# Nanobody substitutions against a bacterial type 11 methyltransferase domain protein

The nanobody (VHH) covered a mostly helical surface of a bacterial methyltransferase type 11 domain-containing protein. The site combined arginines and aromatic residues near the target's N-terminus, a hydrophobic proline and phenylalanine pair, and a later helical stretch that ran into a loop.

Target sequence: MSLYEDKLFPVLLNWATRPVYRDRQRLLAQATGRVLELGVGTGANFPFYSPAATEIHGIEPAGGLLALAHDSAQQCVAPERFHIQEGDAQQLPYPDQHFDTVIACLVFCTIPDPNQAAQEAFRVLKPGGSLLSLEHVLSERPWIQRLQKTLNPAWKPLACGCQLTRDTARIFQRAGFQADTARQHRHPKLPAFAGELYEGRLLRP

Starting nanobody: QLQLVESGGGLVQAGGSMRLSCAASRNLDIESMGWHRQAPGKQRELVAKIIEDFEPYADSVKGRFTISRDNTKNTVYLQMNSLKVEDTAVYYCAAKPYSDFPRYWGQGTQVTVSS

Structure prediction before any mutation:
């Protein structure tokens, strides 16, 4: 991995995602019970979990980020509830129907096979359990969709594999999730091409 | 490169109050500021943190301690009320700017609560 991907991009990403801070806070506050967070990165979400999240398991494919994620967990209330490991959301090292909550926060745009990852998230979630989503998605508005498709070839390498053109709501639906509060909307503080978000709760029936 | 200067520690009787402050040396855009403590023989633990307007507290201090931040001065405060002997520790200020991943730590200030 390049110096850009390991050192500079995580700082730029942390800064660039500030406008969704309140959305992340509200989303993660809903997590309860045994939680799985897909793609924990540097552990930026960890402070926002409430005491209702009794176990927080985290998967991150980039081994270079794990030290930062562990450090973030150690700086949280009740750090013993965090269990962070290297792993791949496309093949989760957990049994079926294990988690009460799964978190997909700004991660599905970077997963090579998001359909497989969604199927794995469904598999490990208990029936009646929740998938909490905050994801960049392809816009339903034609002119924004064209902008996203035009920019994606340059955006993808700069954003370390993040794709602007994914229809993540449909990916979740095909894996068997049912939208509860999850809705697609445009975030007012983000550029049009990056501001289409699929945010809220989905259920495993 | 970010320096944190704590003040306000000392000796206080159980049931008393104390206010700690911590000022950052530079006017950087700070993601989070907070307080950790380390009692003798124990590991450093989070007391309270402030991230924008979100303020997680350790269960042992909820309702007794209040964290606040003056963004114009990059200063964080910890108001400690109803102090218990168990609150005796070295209190460390911590700050994390948006532009850097390493947290910055203050030198620590001793808080001693006598019975």
């Amino acid at each position: 991995m390049s110096l850009y991907e390991d050192k500079l991009f995580p700082v730029l990403l942390n800064w660039a995602t500030r406008p969704v801070y309140r959305d992340r806070q509200r989303l993660l506050a809903q997590a309860t019970g045994r939680v799985l967070e897909l793609g924990v990165g540097t552990g930026a979400n960890f402070p926002f979990y409430s005491p209702a999240a009794t176990e927080i398991h985290g998967i991150e494919p980039a081994g270079g980020l794990l030290a930062l994620a562990h450090d973030s967990a150690q700086q949280c209330v009740a750090p013993e509830r965090f269990h962070i490991q290297e792993g791949d959301a496309q093949q989760l090292p957990y049994p079926d129907q294990h988690f009460d909550t799964v978190i997909a926060c700004l991660v599905f745009c970077t997963i090579p096979d998001p359909n497989q990852a969604a199927q794995e998230a469904f598999r490990v979630l208990k029936p009646g359990g929740s998938l909490l989503s905050l994801e960049h998605v392809l816009s339903e508005r034609p002119w924004i969709q064209r902008l996203q498709k035009t920019l994606n070839p340059a955006w993808k390498p700069l954003a370390c594999g993040c794709q602007l053109t994914r229809d993540t709501a449909r990916i979740f639906q095909r894996a068997g999730f049912q939208a509860d509060t999850a809705r697609q909307h445009r975030h007012p503080k983000l550029p049009a091409f990056a501001g289409e978000l699929y945010e809220g709760r989905l259920l495993r029936p | 490169q970010l320096q944190l200067v704590e003040s306000g520690g000392g000796l206080v009787q159980a049931g008393g109050s104390m206010r700690l402050s911590c000022a950052a040396s530079r006017n950087l855009d700070i993601e989070s500021m907070g307080w950790h403590r380390q009692a003798p023989g124990k590991q450093r633990e989070l007391v309270a943190k402030i991230i924008e307007d979100f303020e997680p507290y350790a269960d042992s201090v909820k309702g007794r301690f209040t964290i606040s931040r003056d963004n114009t001065k990059n200063t964080v405060y910890l108001q400690m009320n109803s102090l218990k002997v168990e609150d005796t520790a070295v209190y460390y200020c911590a700050a994390k700017p948006y532009s850097d991943f390493p947290r910055y730590w203050g030198q620590g200030t001793q808080v001693t609560v006598s019975s």

All structures and binding outcomes here came from predictions of the interface and its quality, with no experiments behind them. Residues were numbered sequentially along each chain, without an antibody numbering scheme. Each round made one substitution in the reference, the best design up to that point, and was judged against it.

Round 1. S99→R put a long, positively charged side chain in CDR3, where the serine had only grazed target V11. Predicted affinity decreased. The variant could not be placed reliably on the target, so the cause was uncertain, although an added positive charge may have been unwelcome in a loop lying against target R18.

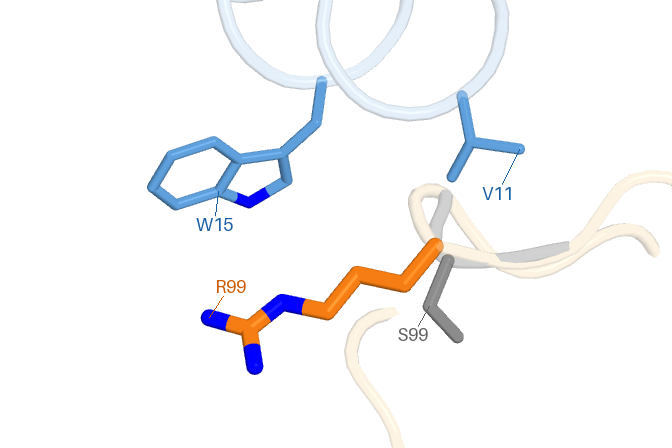
Binder S99→R beside target V11 and W15, with the old side chain in gray, the new one in orange and target residues in blue. Only one of the repeated predictions is pictured each time, with dashes for its possible hydrogen bonds; only those that persist from model to model count as bonds in the text.

Round 2. F54→Y added a hydroxyl to a CDR2 ring that had rested against target Q25 and F48. The variant was predicted to bind much more weakly. No dependable binding geometry emerged. The patch may have had no room for the hydroxyl, or no partner to make up for the water it would shed on burial.

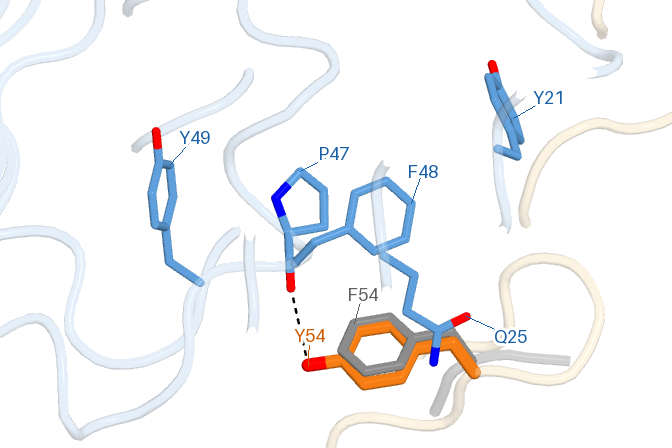
Binder F54→Y with target Y21, Q25, P47, F48 and Y49.

Round 3. A58→V enlarged a CDR2 residue that had made glancing contact with target V77. Predicted affinity was essentially unchanged, and the substitution was not kept. Valine brushed V77 just as lightly, while binder L46 lost its contact with target Q75. The position probably lay too near the rim for a little extra bulk to matter.

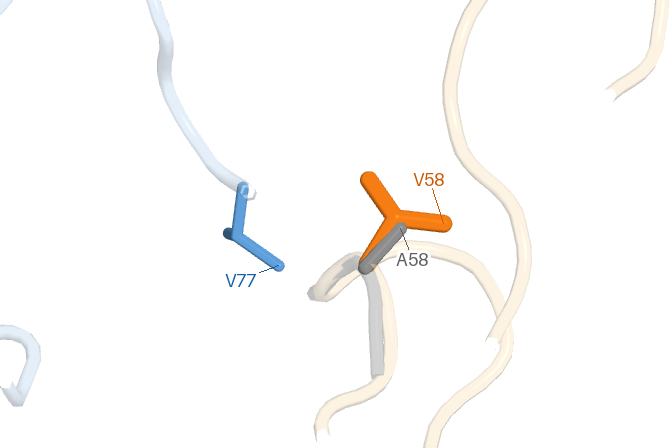
Binder A58→V beside target V77.

Round 4. D53→K reversed the charge of a CDR2 residue that had formed a salt bridge with target R22. The substitution was predicted to weaken binding. The model gave no trustworthy placement, but trading an attraction to arginine for a repulsion was the likely explanation.

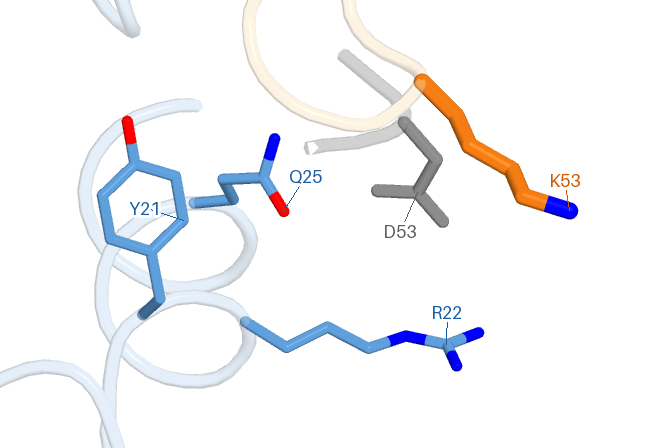
Binder D53→K with target Y21, R22 and Q25.

Round 5. I51→W replaced a CDR2 isoleucine that had nestled against target Y21, P47 and F48, with a backbone hydrogen bond to Y21. The modelled interface deteriorated sharply. The resulting complex was too uncertain to assign contacts. Although tryptophan is also hydrophobic, its rigid double ring was probably too large for the space among those residues.

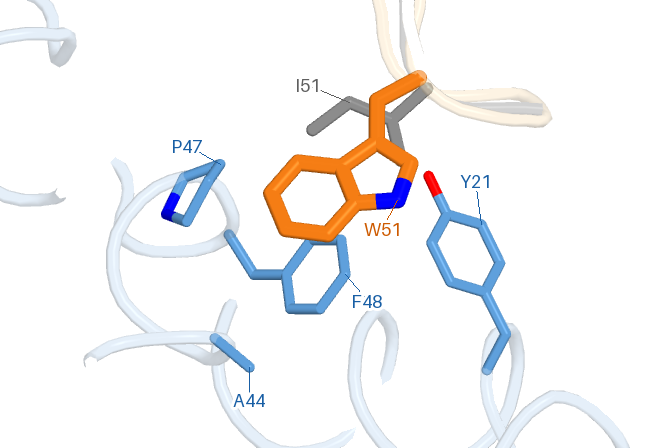
Binder I51→W with target Y21, A44, P47 and F48.

Round 6. Y98→D exchanged a CDR3 aromatic residue for a short acidic one. The tyrosine had lain against target W15 and R18, hydrogen-bonded to R18, and bonded through its backbone to target N14. Predicted affinity decreased steeply, and no credible pose was found. Aspartate could in principle pair with an arginine, but that possibility apparently did not make up for the tyrosine's reach and packing surface.

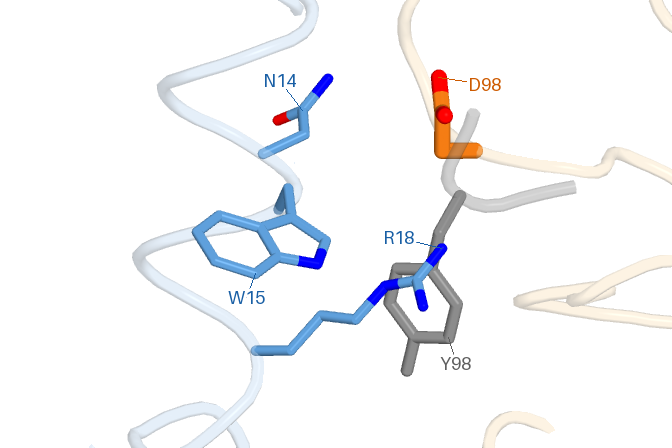
Binder Y98→D with target N14, W15 and R18.

Round 7. F101→H introduced a smaller, more polar ring in CDR3, where phenylalanine had touched target P10, V11, T42 and L68. The change was expected to hurt binding. Histidine held no consistent contact with the target, and new contacts elsewhere, from binder E31 to target Y21 and from binder F54 to target P47, did not compensate. This largely nonpolar patch probably offered little to a ring that favors hydrogen-bonding partners.

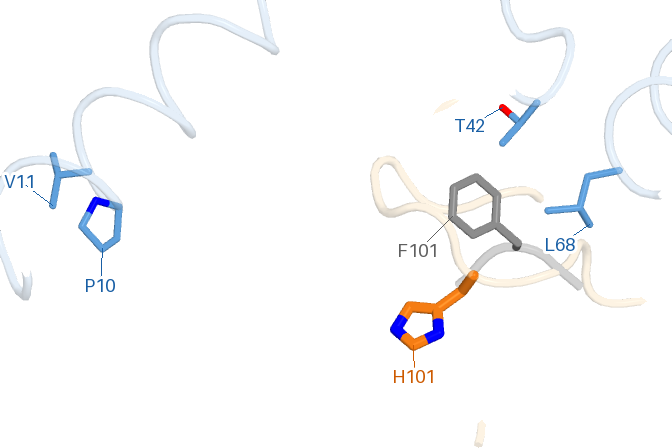
Binder F101→H with target P10, V11, T42 and L68.

Round 8. Y98→F removed only the hydroxyl from the tyrosine that had engaged target N14, W15 and R18. The variant was predicted to bind more weakly. Phenylalanine still leaned on R18, but the hydrogen bonds to R18 and N14 and the contact with W15 were gone, as was the contact of binder L46 with target Q75. The hydroxyl may have helped to position the whole residue as well as forming a bond of its own.

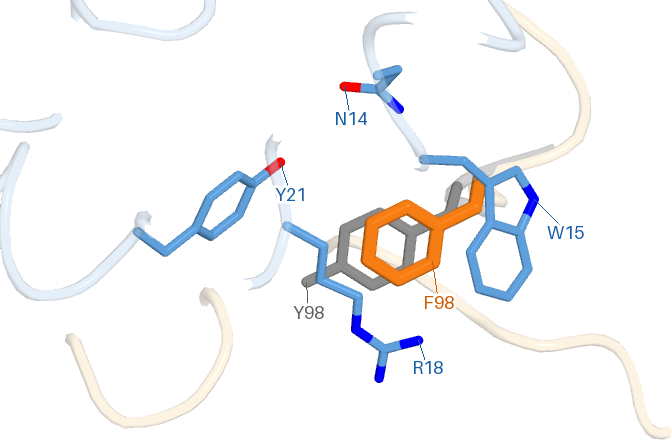
Binder Y98→F with target N14, W15, R18 and Y21.

Round 9. E52→Q neutralized a CDR2 glutamate that had formed a salt bridge with target R18 and rested on target Y21. The modelled interface was about as good as before, and the reference stayed in place. Glutamine kept the Y21 contact without the salt bridge. Binder Y98 also lost its hydrogen bond to R18, and binder L46 its contact with target Q75. The charge may have been dispensable because binder D29 also paired with R18.

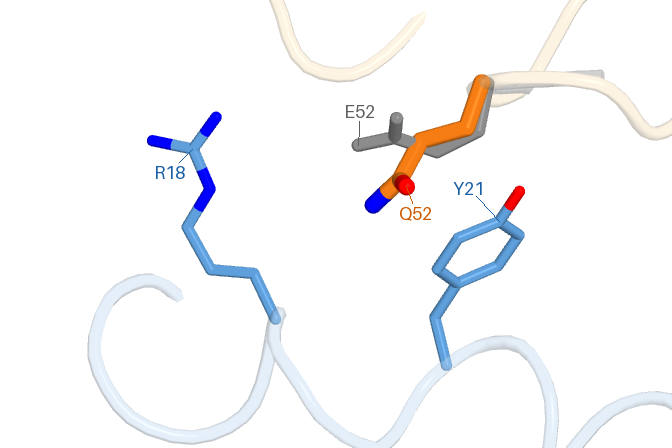
Binder E52→Q with target R18 and Y21.

Round 10. F54→S put a small polar residue in place of the CDR2 ring that had covered target Q25 and F48. This was predicted to weaken binding greatly, and the variant's position on the target was left unresolved. Serine presumably gave up most of the hydrophobic packing. Together with round 2, the result suggested that the site needed a side chain that was both substantial and nonpolar at its tip.

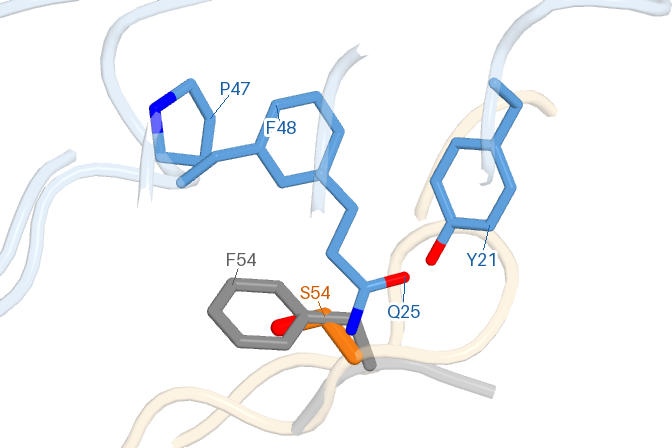
Binder F54→S, with the variant overlaid on the earlier design's pose, beside target Y21, Q25, P47 and F48.

Round 11. Y98→Q placed a flexible, neutral amide where the CDR3 tyrosine had met target N14, W15 and R18. The modelled interface deteriorated. No new contacts could be read with confidence. Glutamine can form hydrogen bonds, but it lacks the broad aromatic face that probably helped tyrosine lie against the target's tryptophan and arginine.

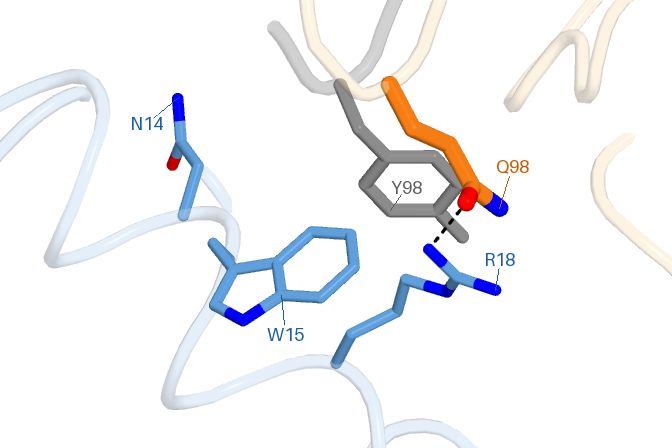
Binder Y98→Q with target N14, W15 and R18.

Round 12. F101→L put a smaller, branched side chain in place of the CDR3 ring that had touched target P10, V11, T42 and L68. Predicted affinity increased, and the variant became the reference. Leucine kept the contacts with target P10, V11 and L68 and reached target K7 instead of T42. Set beside the histidine result, this suggested that the patch needed nonpolar surface more than a ring, and that leucine's shape suited it better.

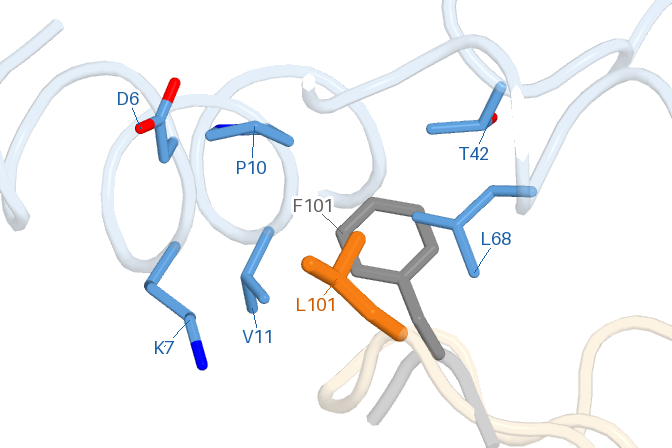
Binder F101→L with target D6, K7, P10, V11, T42 and L68.

Round 13. Y98→L was made in the reference carrying L101, where the tyrosine's only steady contact had been its packing against target R18. The variant was predicted to bind far more weakly and had no reliable placement. Leucine offered neither a flat ring nor a polar tip. With aspartate, phenylalanine and glutamine also falling short, the position appeared to need tyrosine's combination of the two, although the reference's sparse contacts there did not explain the size of the loss.

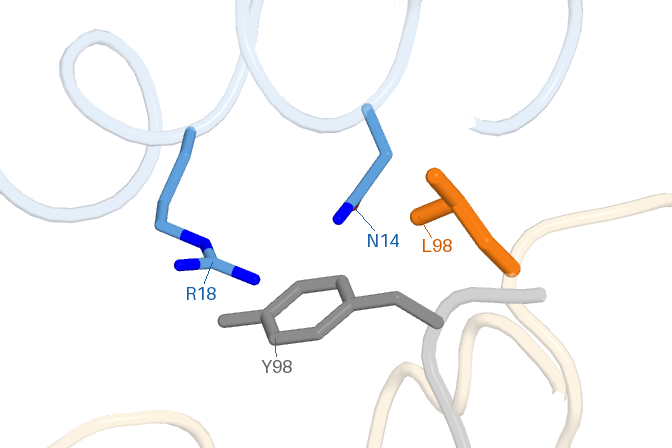
Binder Y98→L with target N14 and R18.

Round 14. K49→L removed a positive charge from CDR2, where the lysine had hydrogen-bonded to the backbone of target Q75. The modelled interface improved, and L49 joined L101 in the reference. Leucine settled against target P47 in place of that bond, and binder Y98 gained packing against target N14. Lysine is costly to strip of water, so extending the hydrophobic cover over P47 may have been worth more than its hydrogen bond.

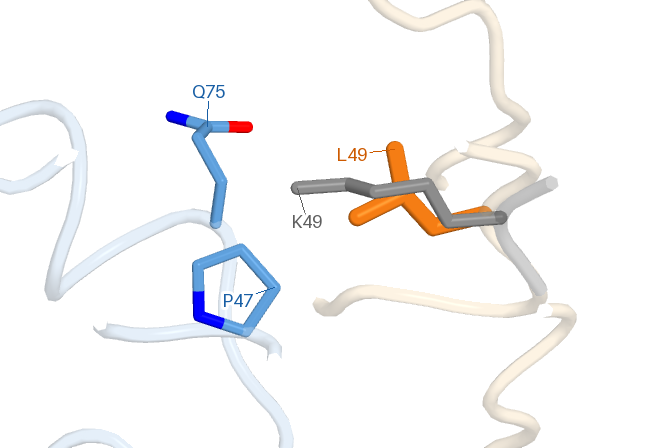
Binder K49→L with target P47 and Q75.

Round 15. P56→V replaced a CDR2 proline that had made no lasting contact with the target. The substitution was predicted to strengthen binding and was carried forward with L49 and L101. Valine only skimmed target P47 and V77, too lightly for contacts alone to explain the gain. A little more nonpolar surface, or release from proline's backbone constraint, may have contributed.

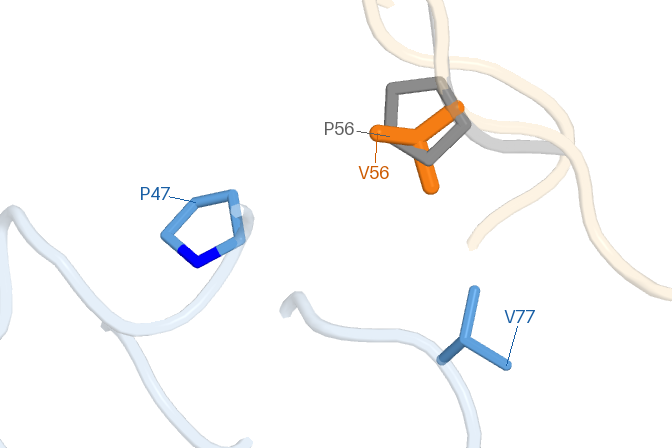
Binder P56→V with target P47 and V77.

Round 16. P97→N replaced a CDR3 proline that had lightly touched target N14. Predicted affinity decreased, so the proline stayed. Asparagine found no stable partner on the target, and binder Y98 and D100 both lost their backbone hydrogen bonds to N14. This proline's rigidity probably held the loop in a shape that let its neighbors bond.

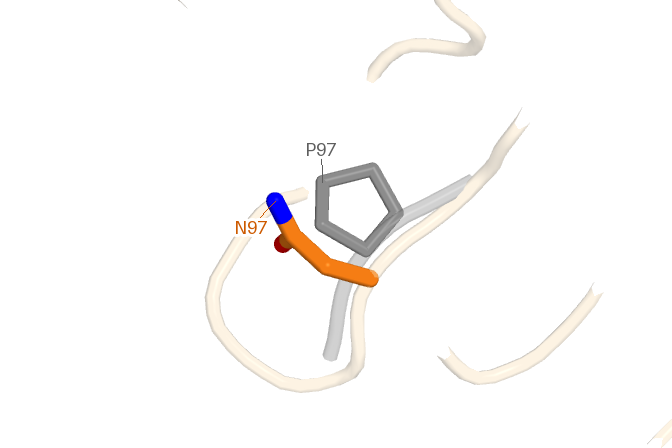
Binder P97→N, with no target residue near enough to be drawn.

Round 17. R103→N shortened and neutralized a CDR3 residue that had formed a salt bridge with target D71 and lain along target Q75. The change was expected to hurt binding severely and was not kept. Asparagine hydrogen-bonded to Q75, but the salt bridge was gone and the nanobody shifted on the target. Hydrogen bonds from binder H36 to target Q75 and from the backbone of binder D100 to target N14 were lost, along with the contact of binder L101 with target P10. The arginine appeared to help fix the orientation of the whole binder.

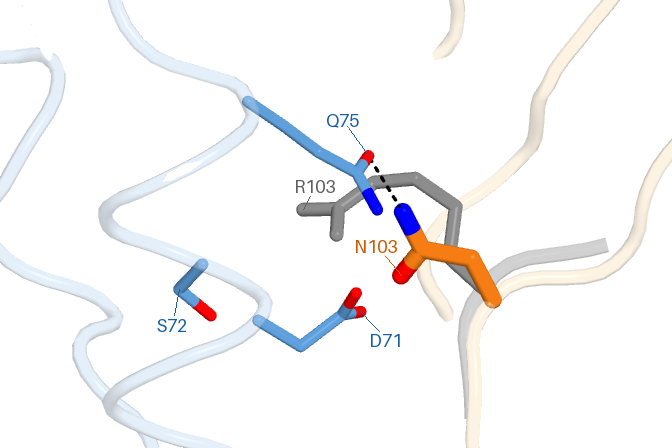
Binder R103→N with target D71, S72 and Q75.

The best design overall was the reference from round 15, which carried K49→L, P56→V and F101→L. It was predicted to bind much more tightly than the starting nanobody, and confidence in its modelled interface was moderate.

Final nanobody: QLQLVESGGGLVQAGGSMRLSCAASRNLDIESMGWHRQAPGKQRELVALIIEDFEVYADSVKGRFTISRDNTKNTVYLQMNSLKVEDTAVYYCAAKPYSDLPRYWGQGTQVTVSS

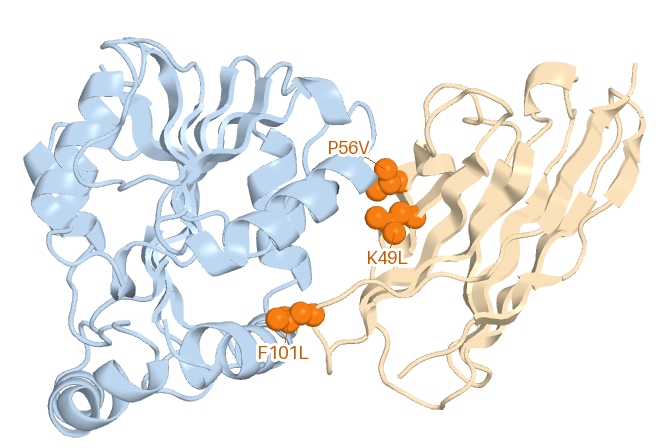
The whole final complex, with the target in pale blue, the binder in pale orange and the side chains that differ from the start as orange spheres.

In CDR3, the predictions favored tyrosine at binder position 98, facing target N14, W15 and R18, and leucine at 101, on the nonpolar patch of target P10, V11 and L68. They also favored arginine at binder position 103 to reach target D71, and proline at 97, probably to hold the loop's shape.

In CDR2, they favored closely fitted hydrophobic side chains over target P47 and F48: binder L49, I51 and F54, with V56 at the edge. Aspartate at binder position 53 suited target R22, whereas binder position 52 tolerated glutamine and 58 tolerated valine. Binder D29 in CDR1 paired with target R18, and framework residues H36, L46 and W105 met target Q75 or C76, but none of these was varied, so their preferences remained untested.

The changes to avoid, according to the predictions, were a positive charge at binder position 53 or 99, a bulky ring at 51, polar groups at 54 or 101, a short neutral residue at 103, and loss of the proline at 97 or of either the ring or the hydroxyl at 98.